# Changes to a minibinder against a KTSC domain protein

The starting design was a 78-residue minibinder that lay along a strand of its target, a KTSC domain-containing protein from Sporomusaceae.

Target sequence: MDKVLQSVSIRSIRYDSVKQELDIHFLNRGTYRYQKVPLAVYEGLLLAELPDNYIEKQIKPNYQAVKMLTV

Starting design: QNNGAGLMPLFAGGRLVFAMPANPTPEEAIEVLRELIRLLRETTDPEQRRAIREAIREVAEDLLEALEEEEEEEEEEQ

Folding the sequences together gives this model.
């Protein structure tokens, strides 16, 4: 089930703790799947006062991602 | 870079799910656009056609960003 954060750039997120995959749906840019994301990092995102800043500083630099296209 | 680059289609629940590089080169983005245009031409279902057009828009934005990044790198090398 998708989780929605209060953000102007993030429409939703989804996390799979078994595969450690974090899917972020960015408004107007699509869905990105970040690999090998620890649960603590995901939980940090859920608690962040500034989710967009957290993603830029804690997620993007540390975890590889692919863009997911569903058609 | 060629390992796993480009479209990797997965079929699930009647939908195609593709993975592509998150920060593609212009050539990688162009190849994905080519495939999406081909799919659009082969697809008649209105809902699927709308999804393909949205994917085209997203990848076209990726292409423009990749080209802009190349221009910035060239300016920094002067």
């Amino acid at each position: 089930m998708d989780k929605v954060l209060q953000s102007v750039s993030i429409r939703s997120i989804r996390y799979d703790s078994v595969k450690q995959e974090l899917d972020i749906h960015f408004l107007n840019r699509g869905t990105y799947r970040y690999q090998k994301v620890p649960l603590a990092v995901y939980e940090g995102l859920l608690l962040a006062e500034l989710p967009d800043n957290y993603i830029e500083k804690q997620i993007k630099p540390n975890y590889q991602a692919v863009k997911m296209l569903t058609v | 870079q060629n390992n796993g680059a480009g479209l990797m289609p997965l079929f699930a629940g009647g939908r195609l799910v593709f993975a592509m590089p998150a920060n593609p080169t212009p050539e990688e983005a162009i190849e994905v656009l080519r495939e999406l245009i081909r799919l659009l031409r082969e697809t008649t279902d209105p809902e699927q056609r709308r999804a393909i057009r949205e994917a085209i828009r997203e990848v076209a934005e990726d292409l423009l960003e990749a080209l802009e990044e190349e221009e910035e790198e060239e300016e920094e090398e002067q």

Binder L16, F18 and M20, on the second strand, formed backbone hydrogen bonds with target V71, L69 and K67, respectively. Just beyond, A22 rested against target Y32, A65 and V66. The binder's second helix covered target L69 and V71 and brought acidic side chains to target R29 and K67.

All structures and binding effects here are a model's predictions, plausible perhaps, but not measured. Residues belong to the binder unless marked as the target's.

## M20→I and L36→R

With M20→I and L36→R, predicted affinity was far lower than for the starting design, and no reliable complex emerged. M20 had lain against target K67 and L69, while L36 grazed target L69. A branched side chain may have fitted less well than flexible methionine, or arginine may have brought charge into a nonpolar spot.

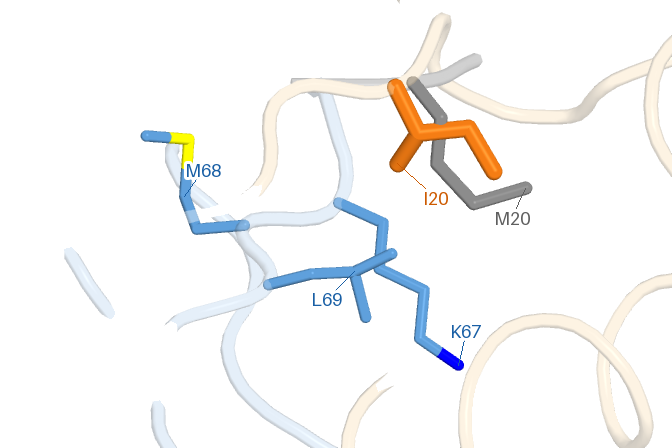
M20→I overlaid on the earlier pose near target K67, M68 and L69, with the old side chain gray, the new orange and target residues blue. In every panel, a dashed line is a polar contact in that particular model; the text counts only contacts that most of the models share.

## L16→P, I30→T and E58→D

The calculation disfavored L16→P, I30→T and E58→D. P16 kept the backbone bond to target V71, D58 gained salt bridges to target R29 and K67, and position 30 stayed off the interface. However, A19 and A22 lost their packing against target V66, as did M20 against target L69, which perhaps outweighed the charge pairing.

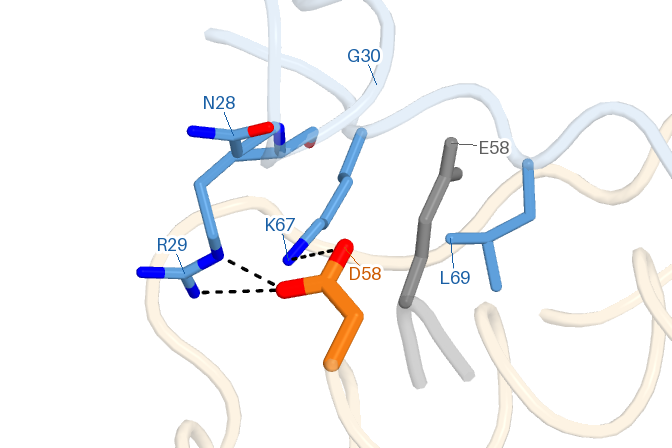
E58→D near target R29 and K67.

## A22→D and E58→V

The mutant carrying A22→D and E58→V was much less likely to bind, by the model, which could not place it with confidence. Aspartate probably suited the largely nonpolar patch of target Y32, A65 and V66 poorly, and valine removed a negative charge beside target R29.

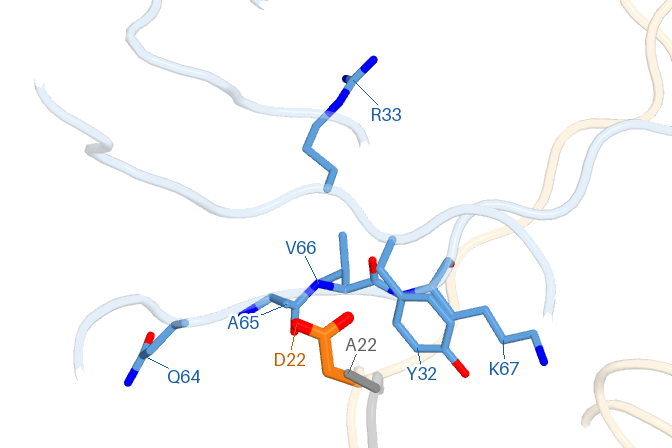
A22→D overlaid on the earlier pose, with target Y32, A65 and V66.

## L16→I and E61→R

L16→I with E61→R left predicted affinity about the same, so the starting design remained the current lead. I16 kept the backbone bond to target V71 and added packing there, while R61 put a positive charge near target R29. The effects may have cancelled, or both been small.

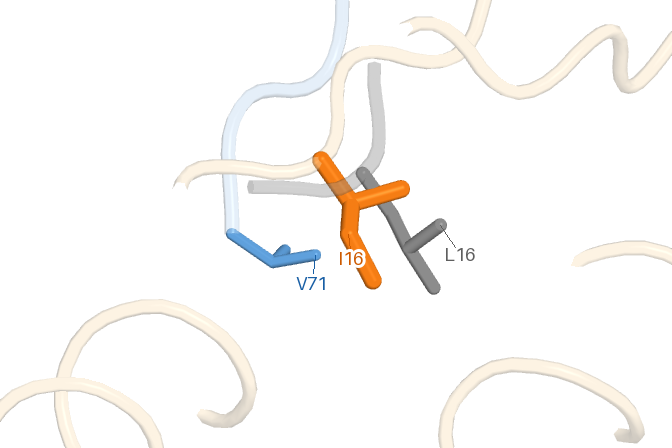
L16→I beside target V71.

## F18→W and A19→S

Together, F18→W and A19→S were expected to reduce affinity sharply. No dependable binding arrangement was found. Bulky tryptophan may have disturbed the backbone pairing with target L69, while serine put a polar group where alanine had touched target V66.

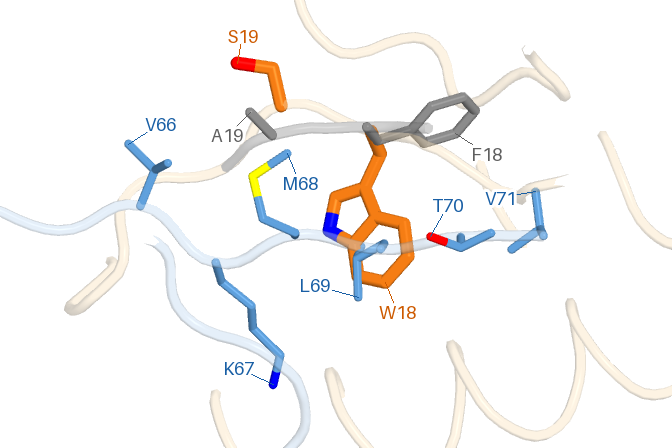
F18→W and A19→S overlaid on the earlier pose, along target V66 to V71.

## F18→W and E58→W

Pairing F18→W with E58→W was strongly disfavored by the calculation, and the binder's placement was again uncertain. The repeat cast suspicion on tryptophan in the paired strand, although replacing the glutamate against target R29 could also have hurt.

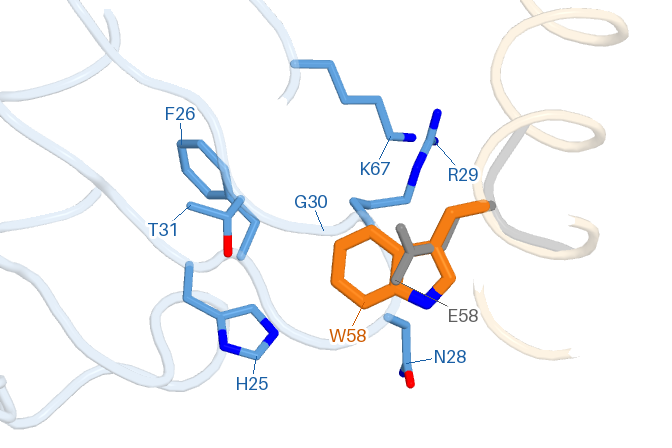
E58→W overlaid on the earlier pose, near target R29 and K67.

## A12→E, Q48→R and A55→H

With A12→E, Q48→R and A55→H, the modelled interface improved, and this mutant became the current lead. E12 formed a new salt bridge with target R33. R48 packed against target V71, which glutamine had only brushed. H55 reached where alanine scarcely could, resting on target L69 and hydrogen bonding to the backbone of target T70. These gains apparently outweighed the contacts lost by A51 and V59, though no single change could be credited.

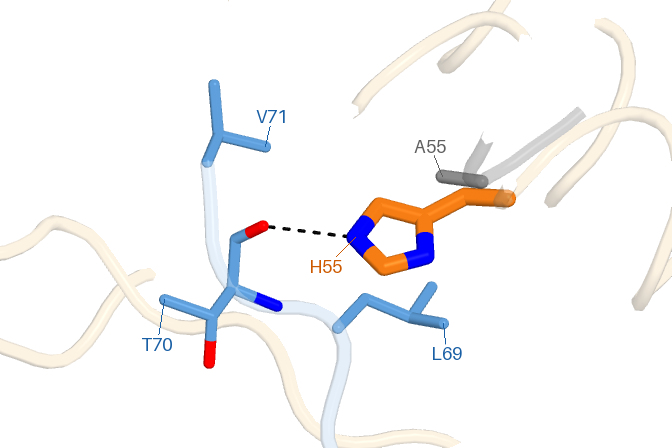
A55→H beside target L69, T70 and V71.

## L10→I, A22→F and E58→H

L10→I, A22→F and E58→H gave much lower predicted affinity than the current lead, with no convincing complex. Phenylalanine may have crowded target Y32, A65 and V66, and histidine gave up the acid that paired with target K67 in this lead. L10 had only grazed target M68.

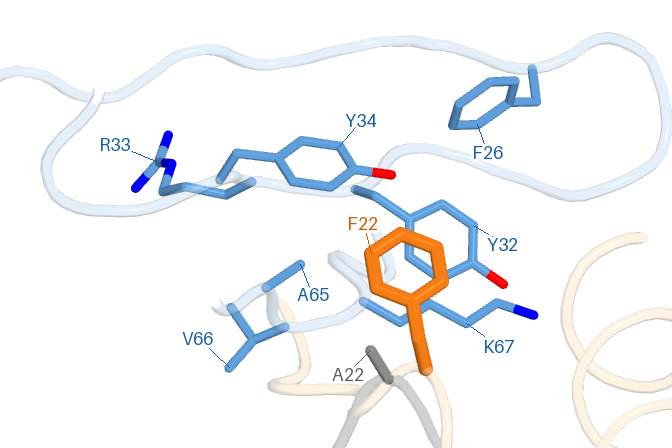
A22→F overlaid on the earlier pose, with target Y32, A65 and V66.

## G6→A and F18→L

G6→A and F18→L were expected to enhance affinity, and both were carried forward. Position 6 made no lasting target contact. L18 kept phenylalanine's backbone bond to target L69 and its packing against target V71. L36 now settled against target L69, perhaps because the smaller residue at 18 left room, while E58 stopped packing against target K67.

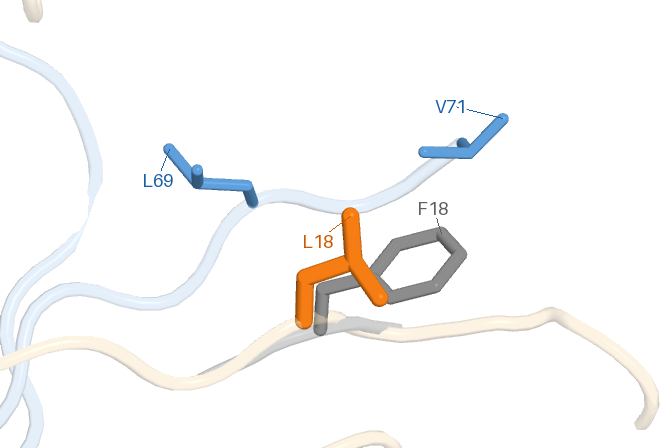
F18→L beside target L69 and V71.

## P21→L and L64→V

After P21→L and L64→V, the modelled interface deteriorated greatly. Neither position had much target contact before or after, yet L16 lost its backbone bond to target V71 and V17 left target T70. Proline may have helped hold the strand's shape, but the local contacts did not explain the loss.

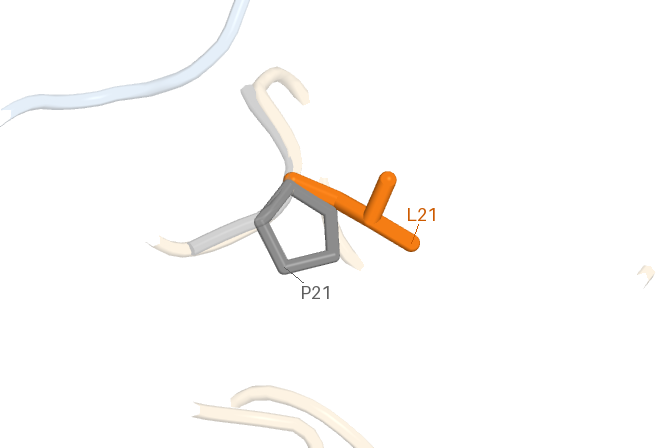
P21→L, with no target residue close enough to draw.

## L36→R and E65→N

L36→R and E65→N made binding far less likely, by the model, and no trustworthy placement remained. Arginine replaced a leucine packed against target L69, and asparagine removed the charge that paired with target R29. Both R36 mutants fared badly, suggesting a nonpolar preference without isolating it.

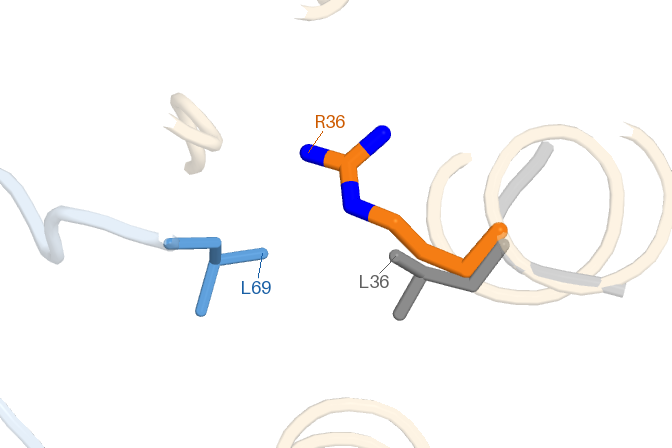
L36→R overlaid on the earlier pose, beside target L69.

## L18→F, H55→A and E58→D

For L18→F, H55→A and E58→D, predicted affinity was much lower. A55 lost histidine's hydrogen bond to target T70 and most of its contact with target L69. F18 and V59 packed against target L69, but V17, L36 and R48 lost packing. Once more, salt bridges from D58 to target R29 and K67 did not rescue the mutant.

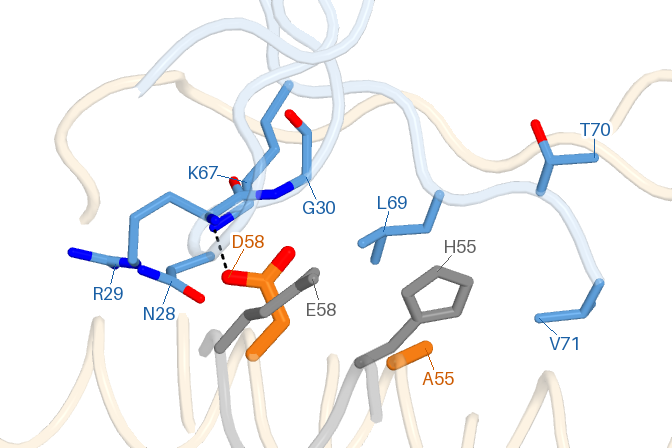
E58→D and H55→A near target R29, K67, L69 and T70.

## L7→F and M8→T

L7→F and M8→T were favored by the calculation and joined the current lead. Neither position touched the target consistently, before or after. L16 gained packing against target V71, while A22, L36 and R48 lost some. The contacts left the gain unexplained; an effect on the binder's own fold was one possibility.

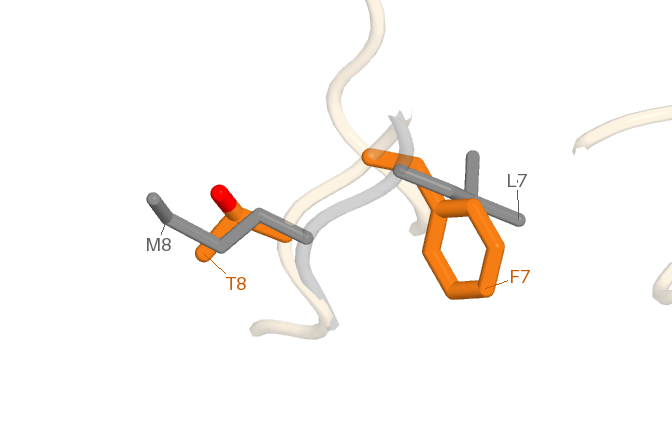
L7→F and M8→T, with no target residue close enough to draw.

## L16→T, P21→W and V32→I

The combination of L16→T, P21→W and V32→I was expected to reduce affinity greatly. T16 kept its contacts with target V71, and position 32 still only brushed target L69. W21 reached target Q64 and V66, and A22 gained a backbone bond to target A65, but D62 lost its salt bridge to target K67. That loss, or the removal of proline, may have mattered more than the added contacts.

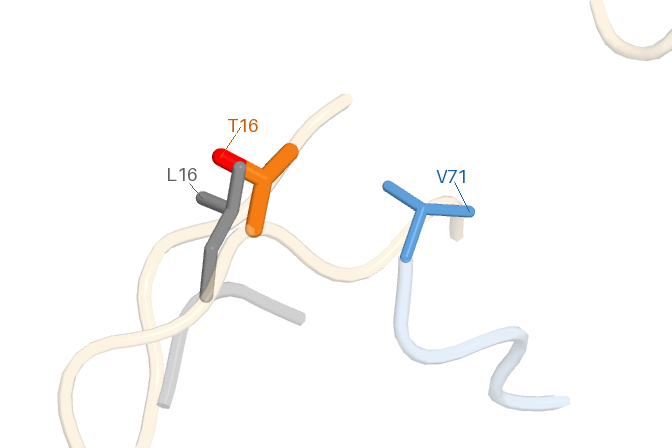
L16→T beside target V71.

## A22→L, L39→Q and E65→L

With A22→L, L39→Q and E65→L, the modelled interface deteriorated. L22 extended alanine's packing to target V66 and K67, and Q39 still touched target V71. However, L65 could not keep the salt bridge to target R29, and L18 lost the packing it had by then against target L69. Either loss could have contributed.

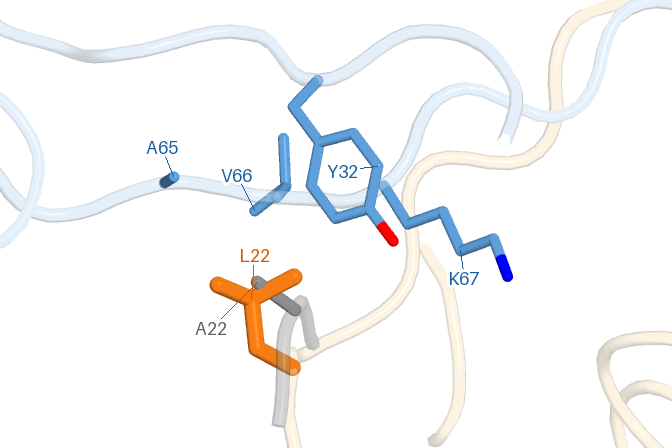
A22→L among target Y32, A65, V66 and K67.

## R48→Q and E54→R

R48→Q and E54→R made little difference to predicted affinity and were not kept. Q48 lost the hydrogen bond that arginine made in this lead to the backbone of target V71, and L16 and L39 also lost packing there. Position 54 stayed out of contact. These particular contacts with the target's last residue therefore seemed dispensable.

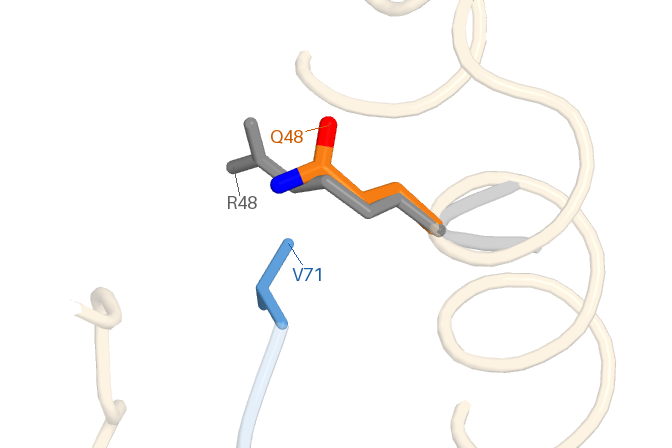
R48→Q beside target V71.

## L18→V and H55→K

L18→V with H55→K was heavily disfavored by the calculation, which found no reliable complex. Both original side chains had rested on target L69. Valine may have been too short, and flexible, charged lysine may have failed to reproduce histidine's ring packing and its bond to target T70.

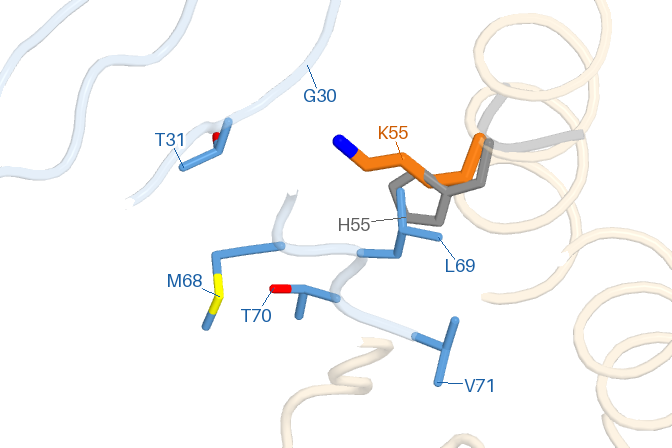
H55→K overlaid on the earlier pose, near target L69, T70 and V71.

## E12→A, R48→Q and H55→A

The reversals E12→A, R48→Q and H55→A left the mutant far less likely to bind, by the model, and its position was unresolved. They removed the side chains that bonded to target R33, V71 and T70, respectively. Since R48→Q had been tolerated alongside E54→R, the loss of E12, H55 or both was the likelier cause.

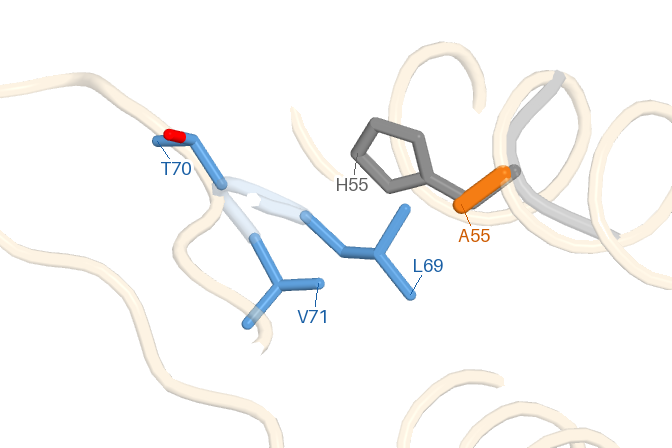
H55→A overlaid on the earlier pose, beside target L69, T70 and V71.

## The final design and what the target wants

The best design combined G6→A, L7→F, M8→T, A12→E, F18→L, Q48→R and A55→H. The calculation favored it far above the start and modelled its interface with confidence.

Final design: QNNGAAFTPLFEGGRLVLAMPANPTPEEAIEVLRELIRLLRETTDPERRRAIREHIREVAEDLLEALEEEEEEEEEEQ

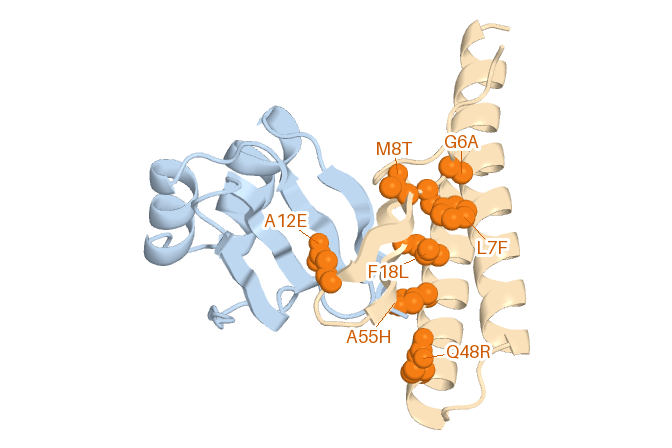
The final complex, with the target pale blue, the binder pale orange and side chains that differ from the start as orange spheres.

The predictions favored a binder strand whose positions 16, 18 and 20 paired with the backbone of target V71, L69 and K67. Around target L69 they favored moderately sized side chains: leucine at 18, methionine at 20, and a histidine at 55 that also bonded to the backbone of target T70. Acids complemented the flanking positive charges, with E12 at target R33, D62 at target R29 and K67, and E58 and E65 at target R29. Proline at 21 and a small alanine at 22 appeared worth keeping.

Judging from mutants that always combined changes, the predictions argued against tryptophan or valine at 18, bulk or charge at 22, arginine at 36, and giving up H55 or the acids facing target R29 and K67.